Interviewer: The target is a flavoprotein oxidoreductase from Paracoccaceae: MSAPDQAQEFREAMSRLASGVSLVTTRSLAGVPHGMLATAVTSVSAAPPMLLVCINRSATLLADLLEREAFCVNFLGAHHQDLAGRFFSAEGRAQRFQTGPWTELATGVPVLGDSLAALDCRLDRAVEAGTHSVLFGRVEAIRLSPPGEVQPMIHYLRQYRRLESPEAQPSEAAS

The starting binder is this nanobody, numbered sequentially: QVQLQESGGGLVQAGGSLRLSCAASGNTSRVGAVGWYRQAPGKEREFVAAISWRGNTAYADSVKGRFTISRDNAKNTVYLQMNSLKPEDTAVYYCASAGKLYWGQGTQVTVSS

Modelled complex:
């Protein structure tokens, strides 16, 4: 199997791992905000609270993130489809942060106030791993959405999806 | 709780130098990047320079080459060395923590022609 074939097969396999969608945000030291969607997020430690995120080394926000040494991981809900679309489009770049419930916590990077959760991080270290950098974040502040029914945004088979509600089980379906 | 206090402002002739200090106290474990901002009368507050915890720096174009930001993490203090000052540098200078949650009270810098 050639290297290009293995890379394609790897991407296909990874597309079958259903993952929550996050928005990773940062800001340059000069104050320019940036963001990108990410699915490669996981917890690392509870004490101290730490997570990691994997970012393609070609991502334009990475230089500003490394310069500021801070980023926020914002867990998206199913209601964020329009917001997520802003981060795919070049024509949406000026509008990405113009509207929405943007706030800040400890690090000064943008925080999405209506995310399921926002974890505002100081960069602990970055490790290059092939095409990506693994960014370890020390969580400095957390914002949680108020209690309520909130559906996560899920990425599966290269599509955005939502979870079925537990109370939405079919009842007494006709046989 | 973080408190920031600026010092070092004053009156100086054009071409002169000043060194501003921003001392942090309180829960300084929450202080990461620190920035300097300035506000001239009738204008909005504008970015001047910033420094990350590990010493990465950024500068506004109007001050590059003339101003140098530095920090001493052992003293929880950030410095702004301002050289070749111009009358248009006249402003109240503020320091702020990375999240802009914590601002100093400001220090006046006046550059006479």
């Amino acid at each position: 199997m050639s290297a290009p074939d293995q890379a394609q097969e790897f991407r296909e396999a990874m597309s079958r791992l259903a993952s929550g969608v996050s928005l990773v945000t940062t800001r340059s030291l000069a104050g320019v905000p940036h963001g990108m969607l990410a699915t490669a997020v996981t917890s690392v430690s509870a004490a101290p609270p730490m997570l990691l995120v994997c970012i393609n080394r070609s991502a334009t926000l990475l230089a500003d993130l490394l310069e500021r040494e801070a980023f926020c991981v914002n867990f998206l809900g199913a209601h964020h489809q329009d917001l997520a679309g802003r981060f795919f489009s070049a024509e949406g770049r000026a509008q990405r942060f113009q509207t929405g419930p943007w706030t800040e916590l400890a690090t000064g990077v943008p925080v999405l106030g209506d995310s399921l959760a926002a974890l505002d991080c100081r960069l602990d270290r970055a490790v290059e791993a092939g095409t990506h950098s693994v960014l370890f974040g020390r969580v400095e502040a957390i914002r949680l959405s108020p209690p309520g029914e909130v559906q996560p945004m899920i990425h599966y088979l290269r599509q955005y999806r939502r979870l079925e509600s537990p109370e939405a089980q079919p009842s007494e379906a006709a046989s | 709780q973080v408190q920031l206090q600026e010092s070092g402002g004053g009156l100086v002739q054009a071409g002169g130098s000043l060194r501003l200090s921003c001392a942090a106290s309180g829960n300084t474990s929450r202080v990461g990047a620190v920035g300097w901002y300035r506000q001239a009368p009738g204008k909005e507050r504008e970015f001047v320079a910033a420094i990350s915890w590990r010493g990465n720096t950024a500068y506004a174009d109007s001050v590059k080459g003339r101003f140098t930001i530095s920090r001493d993490n052992a003293k929880n203090t950030v410095y702004l060395q301002m050289n070749s000052l111009k009358p248009e540098d006249t402003a109240v200078y503020y320091c702020a923590s990375a999240g802009k949650l914590y601002w100093g009270q400001g220090t006046q810098v006046t550059v006479s022609s």

Designer: All the structures and binding effects we discuss are predicted by computation, not measured in a laboratory.

Interviewer: Which way do Ser52Gly, Asn56Ile and Ala58Leu, together in the binder's CDR2, shift affinity?

Designer: Downward; predicted affinity drops sharply. In the starting design, our baseline, Ser52 hydrogen-bonds to target Glu69, Asn56 bonds to the backbone of target Leu66 and Glu67, and Ala58 rests against target Leu29. The variant has no reliable binding pose. Glycine and isoleucine cannot make side-chain hydrogen bonds, which may be part of the reason.

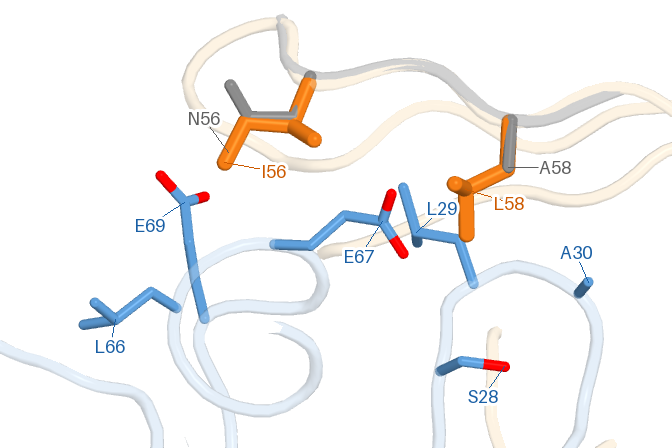
Asn56Ile and Ala58Leu overlaid on the earlier pose near target Leu29, Leu66 and Glu67, with old side chains gray, new ones orange and target residues blue. Each close-up shows one of several predicted models, with close polar atoms joined by dashes; the text goes by what most predictions agree on, which may be fewer bonds.

Interviewer: Gain, loss or no change from Ser52Glu, Asn56Thr and Ala58Ile?

Designer: A large predicted loss, again without a dependable pose. Glu52 would put a negative charge beside target Glu69, threonine may not reach the target backbone as asparagine does, and isoleucine may crowd target Leu29. Their effects cannot be separated here.

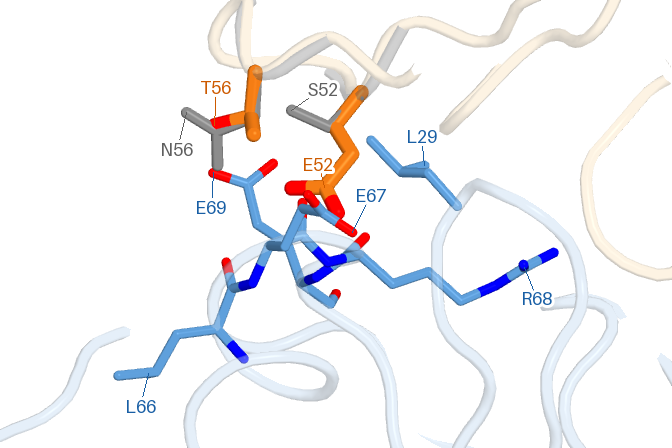
Ser52Glu and Asn56Thr overlaid on the earlier pose near target Leu66, Glu67 and Glu69.

Interviewer: What would you expect from Ala33Pro in CDR1?

Designer: Expect stronger binding, probably. Alanine only grazes target Leu29, whereas proline sits against both Leu29 and Arg68. Its compact ring plausibly fills space between that target loop and helix, and may also stiffen the binder's backbone. This becomes the baseline.

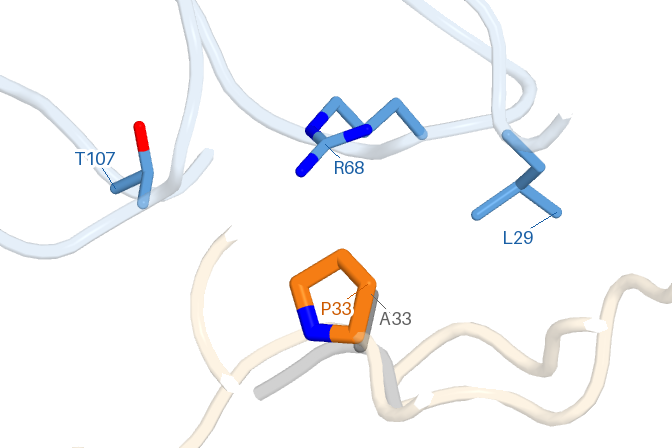
Ala33Pro beside target Leu29, Arg68 and Thr107.

Interviewer: I need a binder at least as good as the baseline. Do Arg30Tyr and Val31Tyr in CDR1, with Ala50Glu in CDR2, clear that bar?

Designer: No, the prediction falls far short. In the baseline, Arg30 only brushes target Ala106 and Glu140, Val31 has no stable partner, and Ala50 lies against target Leu29. The variant cannot be placed with confidence. Pressing a charged glutamate against leucine could be costly, though two bulky tyrosines may also interfere.

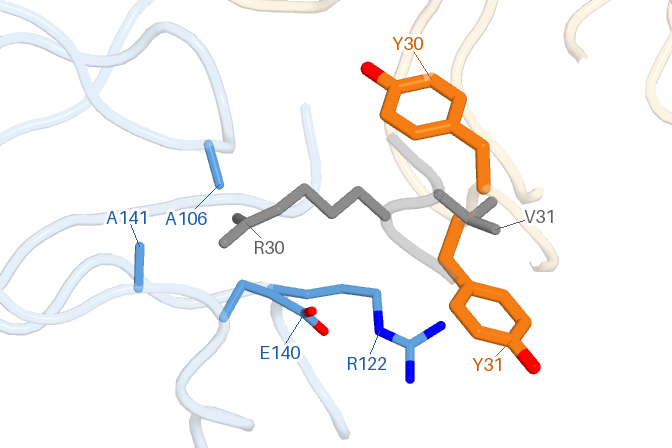
Arg30Tyr and Val31Tyr overlaid on the earlier pose near target Ala106, Arg122 and Glu140.

Interviewer: Which way does Val31Ile alone move affinity?

Designer: Neither way; predicted affinity is about the same. Neither side chain keeps hold of the target, so the extra carbon seems to have little to do. Binder Trp53 gains contact with target Glu69 without evident benefit, and the baseline keeps valine.

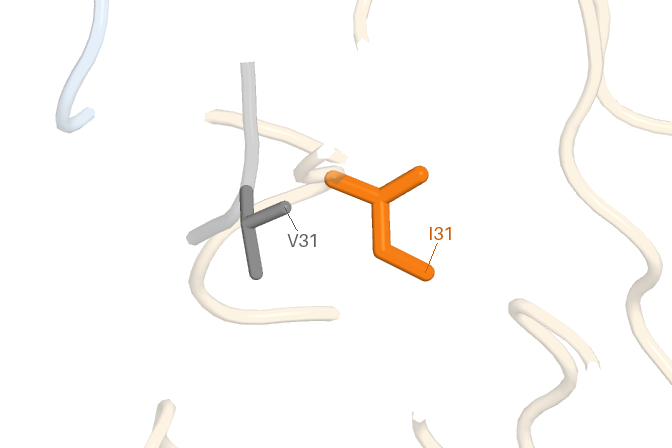
Val31Ile, with the old binder overlaid on the new pose and no target residue close enough to draw.

Interviewer: Gain, loss or no change from Pro33Leu with Ala58Glu?

Designer: A heavy loss in predicted binding. Both original residues lean on target Leu29, with proline also meeting Arg68, and the variant finds no convincing pose. Leucine may fit poorly where the ring sits, while glutamate would bring charge to a hydrophobic contact.

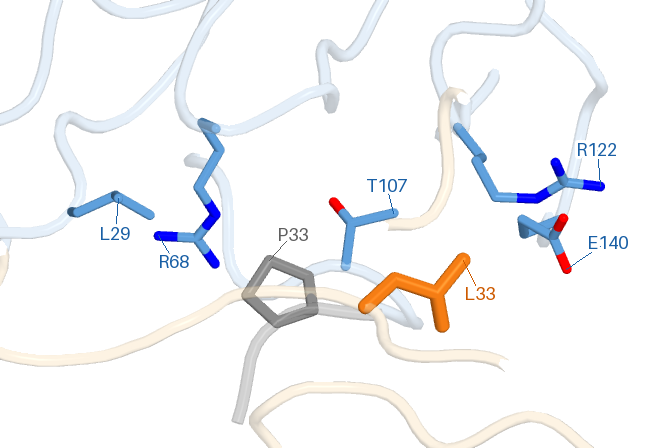
Pro33Leu with target Leu29, Arg68 and Thr107.

Interviewer: What should I expect from Ser29Asn in the binder's CDR1?

Designer: Expect roughly unchanged binding. Serine has no lasting contact, and asparagine only skims target Glu140, which suggests a peripheral position. Binder Trp53 again picks up target Glu69. The swap is not carried forward.

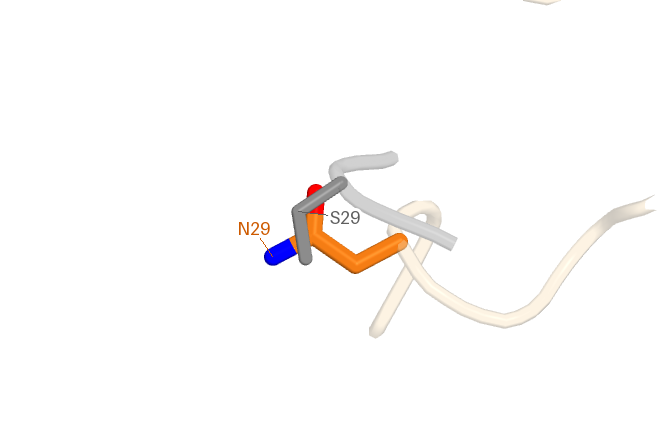
Ser29Asn, with no target residue near enough to show.

Interviewer: Does a variant with Gly99Thr and Leu101Lys, both in CDR3, at least match the baseline?

Designer: Yes, and it is predicted to surpass it. Glycine's faint contacts give way to threonine resting on target Ala106, and the backbone of binder Ala98 gains a hydrogen bond to target Arg68. Lys101 loses leucine's light touch on target Glu104 and Leu105. The benefit may therefore arise around binder positions 98 and 99, but neither swap is isolated. Both enter the baseline.

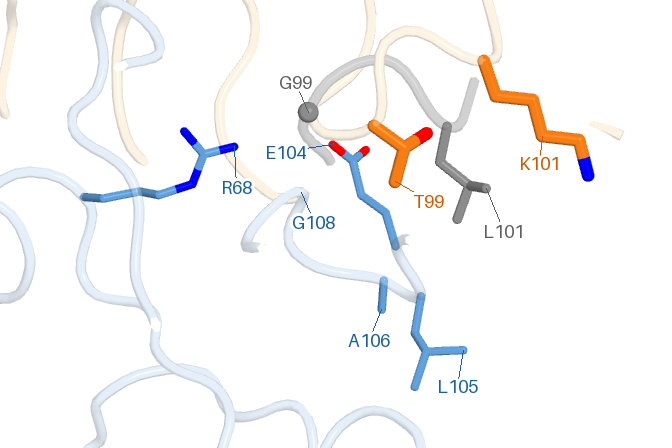
Gly99Thr and Leu101Lys near target Arg68, Glu104, Leu105 and Ala106.

Interviewer: Predict the direction for Thr28Ile in CDR1, with Thr99Asn and Lys101Arg.

Designer: Upward; modelled affinity rises. Asn99 keeps the contact with target Ala106 and adds a hydrogen bond to the backbone of Leu105. Arg101 bonds to the backbone of target Glu104, where lysine has no steady partner. Both carry hydrogen-bond donors that seem well placed for this loop. Binder position 28 stays out of contact.

Elsewhere, binder Ser52 settles against target Glu69, binder Phe47 leaves target Leu29, and binder Arg30 trades a salt bridge with target Glu140 for a place near the like-charged Arg122. All three swaps join the baseline, their individual shares unknown.

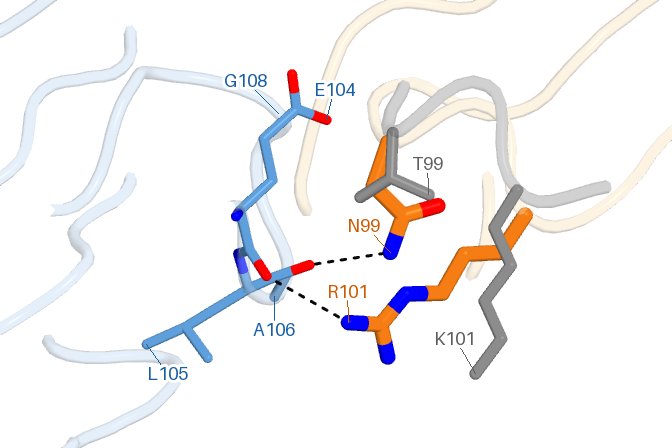
Thr99Asn and Lys101Arg beside target Glu104, Leu105 and Ala106.

Interviewer: Gain, loss or no change from Val31Leu, Pro33Tyr and Arg101Asp?

Designer: A large computed loss. Val31 now rests on target Glu140, and leucine loses that contact. Asp101 gives up the bond to target Glu104, whose charge may repel it. Tyr33 still meets target Leu29 and Arg68, even bonding to the Leu29 backbone, but binder Ala98 loses its bond to Arg68 and binder Ser52 loosens from target Glu69. The larger ring may displace its neighbors.

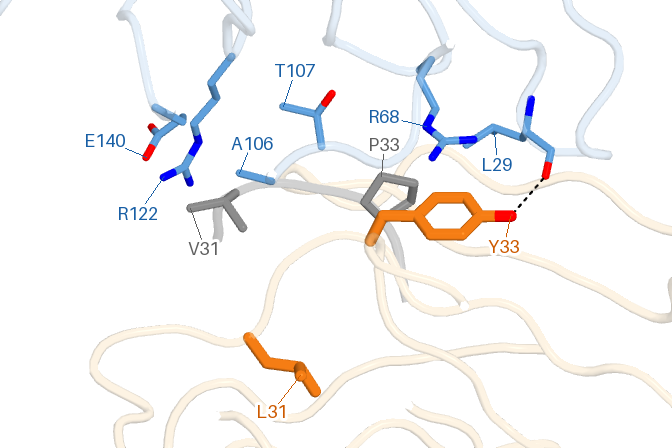
Pro33Tyr and Val31Leu with target Leu29, Arg68 and Glu140.

Interviewer: What would you expect from Asn56His in CDR2 with Ala98Thr in CDR3?

Designer: Expect much weaker binding. Histidine stays against target Glu67 but loses asparagine's hydrogen bonds to Leu66, Glu67 and, in this baseline, Glu69. Thr98 loses alanine's backbone bond to target Arg68 and its contact with Thr107. Binder Asn99 shifts its bond from target Leu105 to Ala106, and binder Val31 leaves target Glu140. Either swap could be disturbing a close fit.

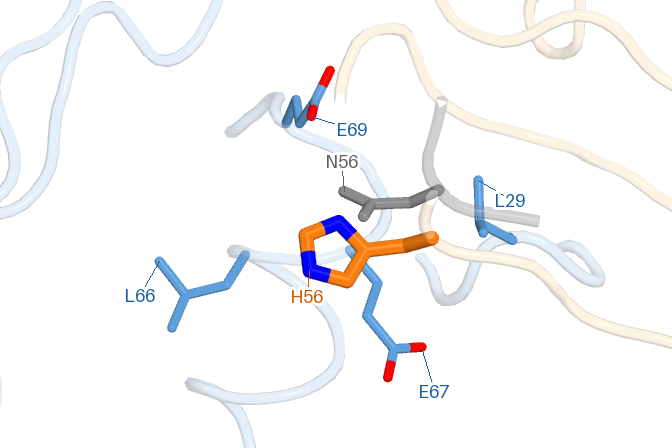
Asn56His beside target Leu66, Glu67 and Glu69.

Interviewer: With the baseline as the bar, do Pro33Ala, Lys at 101 through Arg101Lys, and the CDR2 swap Arg54Ser clear it?

Designer: No, predicted binding falls short. Arg54 forms a salt bridge with target Glu69 and reaches the strand backbone at Leu123 and Asp124. Serine hydrogen-bonds to Glu69 but lacks that charge and reach. Ala33 only brushes target Leu29, and Lys101 loses the bond to target Glu104. Binder Phe47 regains target Leu29, apparently too little to compensate.

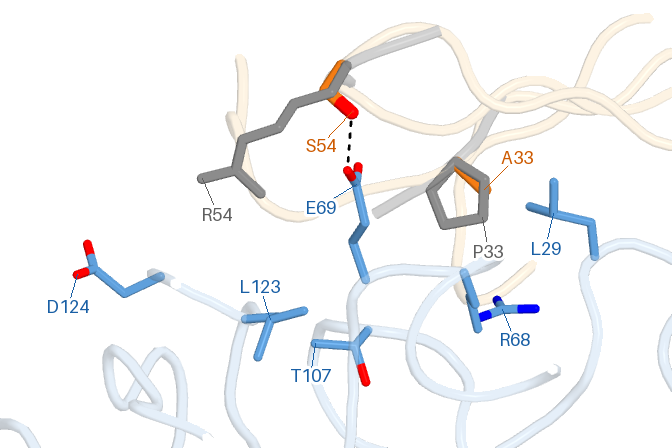
Arg54Ser and Pro33Ala with target Leu29, Glu69, Leu123 and Asp124.

Interviewer: In which direction do Val31Tyr and Arg101Phe shift affinity?

Designer: Downward, by prediction. Tyrosine exchanges valine's contact with target Glu140 for glancing ones with Ala106 and Thr107. Phenylalanine has no side-chain donor for the backbone of target Glu104. Binder Trp53 gains target Glu69, Ala70 and Arg122, and binder Arg30 moves away from Arg122's charge, but these changes seem not to cover the losses.

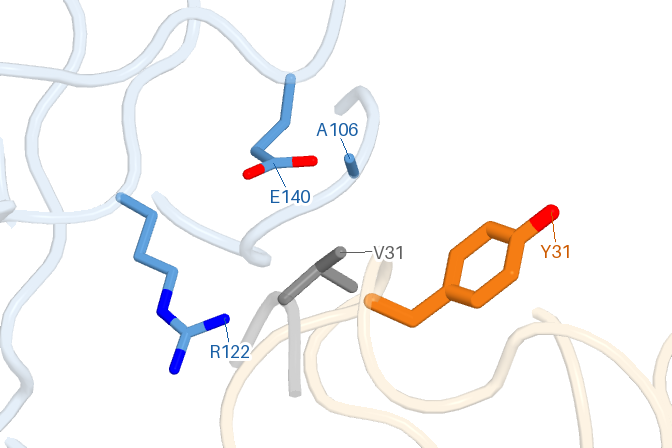
Val31Tyr near target Ala106, Arg122 and Glu140.

Interviewer: Gain, loss or no change from Arg30Ser, Ala50Ile and Ser52Lys?

Designer: A steep predicted loss, with no trustworthy pose. In the baseline these positions meet target Arg122, Leu29 and Glu69, respectively. Lysine might seem a natural partner for glutamate, but it may be too long for serine's place, and isoleucine may likewise overfill alanine's.

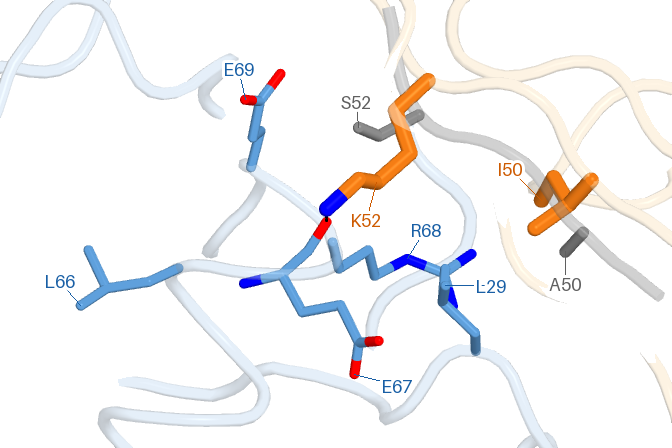
Ser52Lys and Ala50Ile with target Leu29, Arg68 and Glu69.

Interviewer: What do you expect from Val31Leu with Arg101Phe?

Designer: Expect weaker binding. Leucine loses valine's contact with target Glu140, while phenylalanine merely grazes target Glu104 and Leu105. Hydrophobic bulk appears a poor substitute for arginine's hydrogen bond, although either swap could account for the decline.

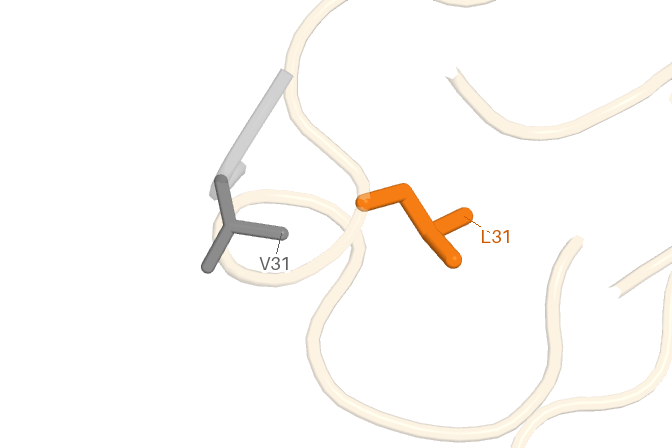
Val31Leu, with the old binder overlaid on the new pose and no target residue within drawing range.

Interviewer: Is a variant with Arg30Ser, Val31Ile and Asn99Asp at least as good as the baseline?

Designer: No, it is predicted to fall far below. Ser30 loses target Arg122, and Ile31 leaves target Glu140. Asp99 loses the bond to the backbone of target Leu105, plausibly because aspartate has asparagine's shape without its donor group. Binder Ala98 also slips off target Thr107, while binder Trp53 gains target Arg122. No single swap can take the blame.

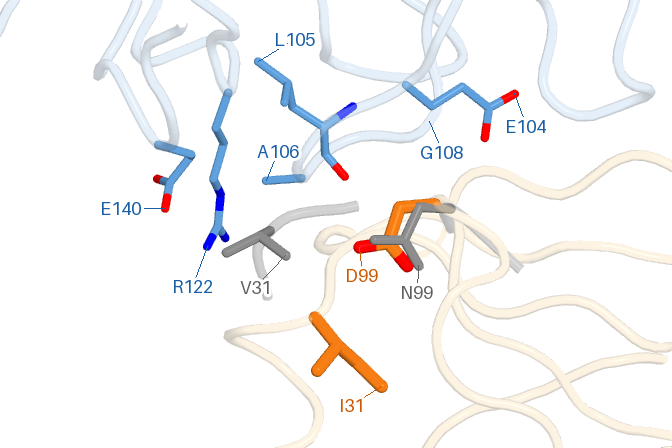
Asn99Asp and Val31Ile near target Leu105, Ala106 and Glu140.

Interviewer: Which way does Ala98Tyr alone shift affinity?

Designer: Downward; computed affinity drops sharply. Tyrosine meets target Leu29, Arg68 and Gly108 and hydrogen-bonds to Arg68, but alanine's backbone bond to Arg68 and its contact with target Thr107 disappear. Binder Val31 leaves target Glu140, binder Ser52 shifts its packing from target Glu69 to Leu29, and binder Trp53 gains contacts. The ring seems to win its own contacts by disturbing the wider fit.

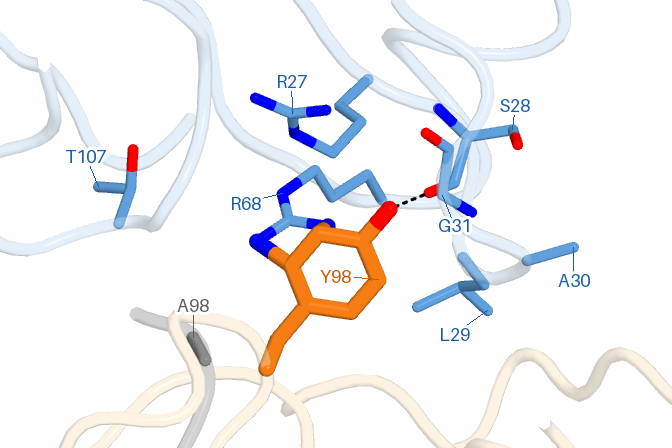
Ala98Tyr among target Leu29, Arg68 and Thr107.

Interviewer: Which design comes out best overall?

Designer: The baseline carrying Thr28Ile, Ala33Pro, Gly99Asn and Leu101Arg relative to the start. It has a confidently modelled interface and is predicted to bind far better than the original: QVQLQESGGGLVQAGGSLRLSCAASGNISRVGPVGWYRQAPGKEREFVAAISWRGNTAYADSVKGRFTISRDNAKNTVYLQMNSLKPEDTAVYYCASANKRYWGQGTQVTVSS

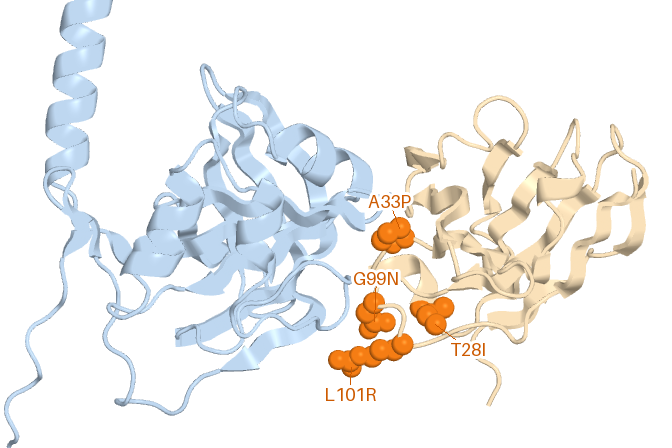
The final complex, with the target pale blue, the binder pale orange and the side chains that differ from the start as orange spheres.

Interviewer: What does this target want from a binder?

Designer: The predictions favor compact side chains around target Leu29 and Arg68: binder Pro33, Ala50, Ala58 and Ala98. Single swaps support Pro33 and Ala98, while the other preferences are inferred from combined changes.

They also favor well-placed hydrogen-bond donors. Binder Ser52, Arg54 and Asn56 surround target Glu69, with the latter two also holding nearby target backbone. Binder Asn99 and Arg101 bond to the backbone of target Leu105 and Glu104, and binder Val31 adds a small contact with target Glu140.

The predictions argue against bulk at binder position 98 and, less directly, against enlarging the other compact residues, removing those donors, or placing acidic side chains beside the target's Leu29 or its glutamates.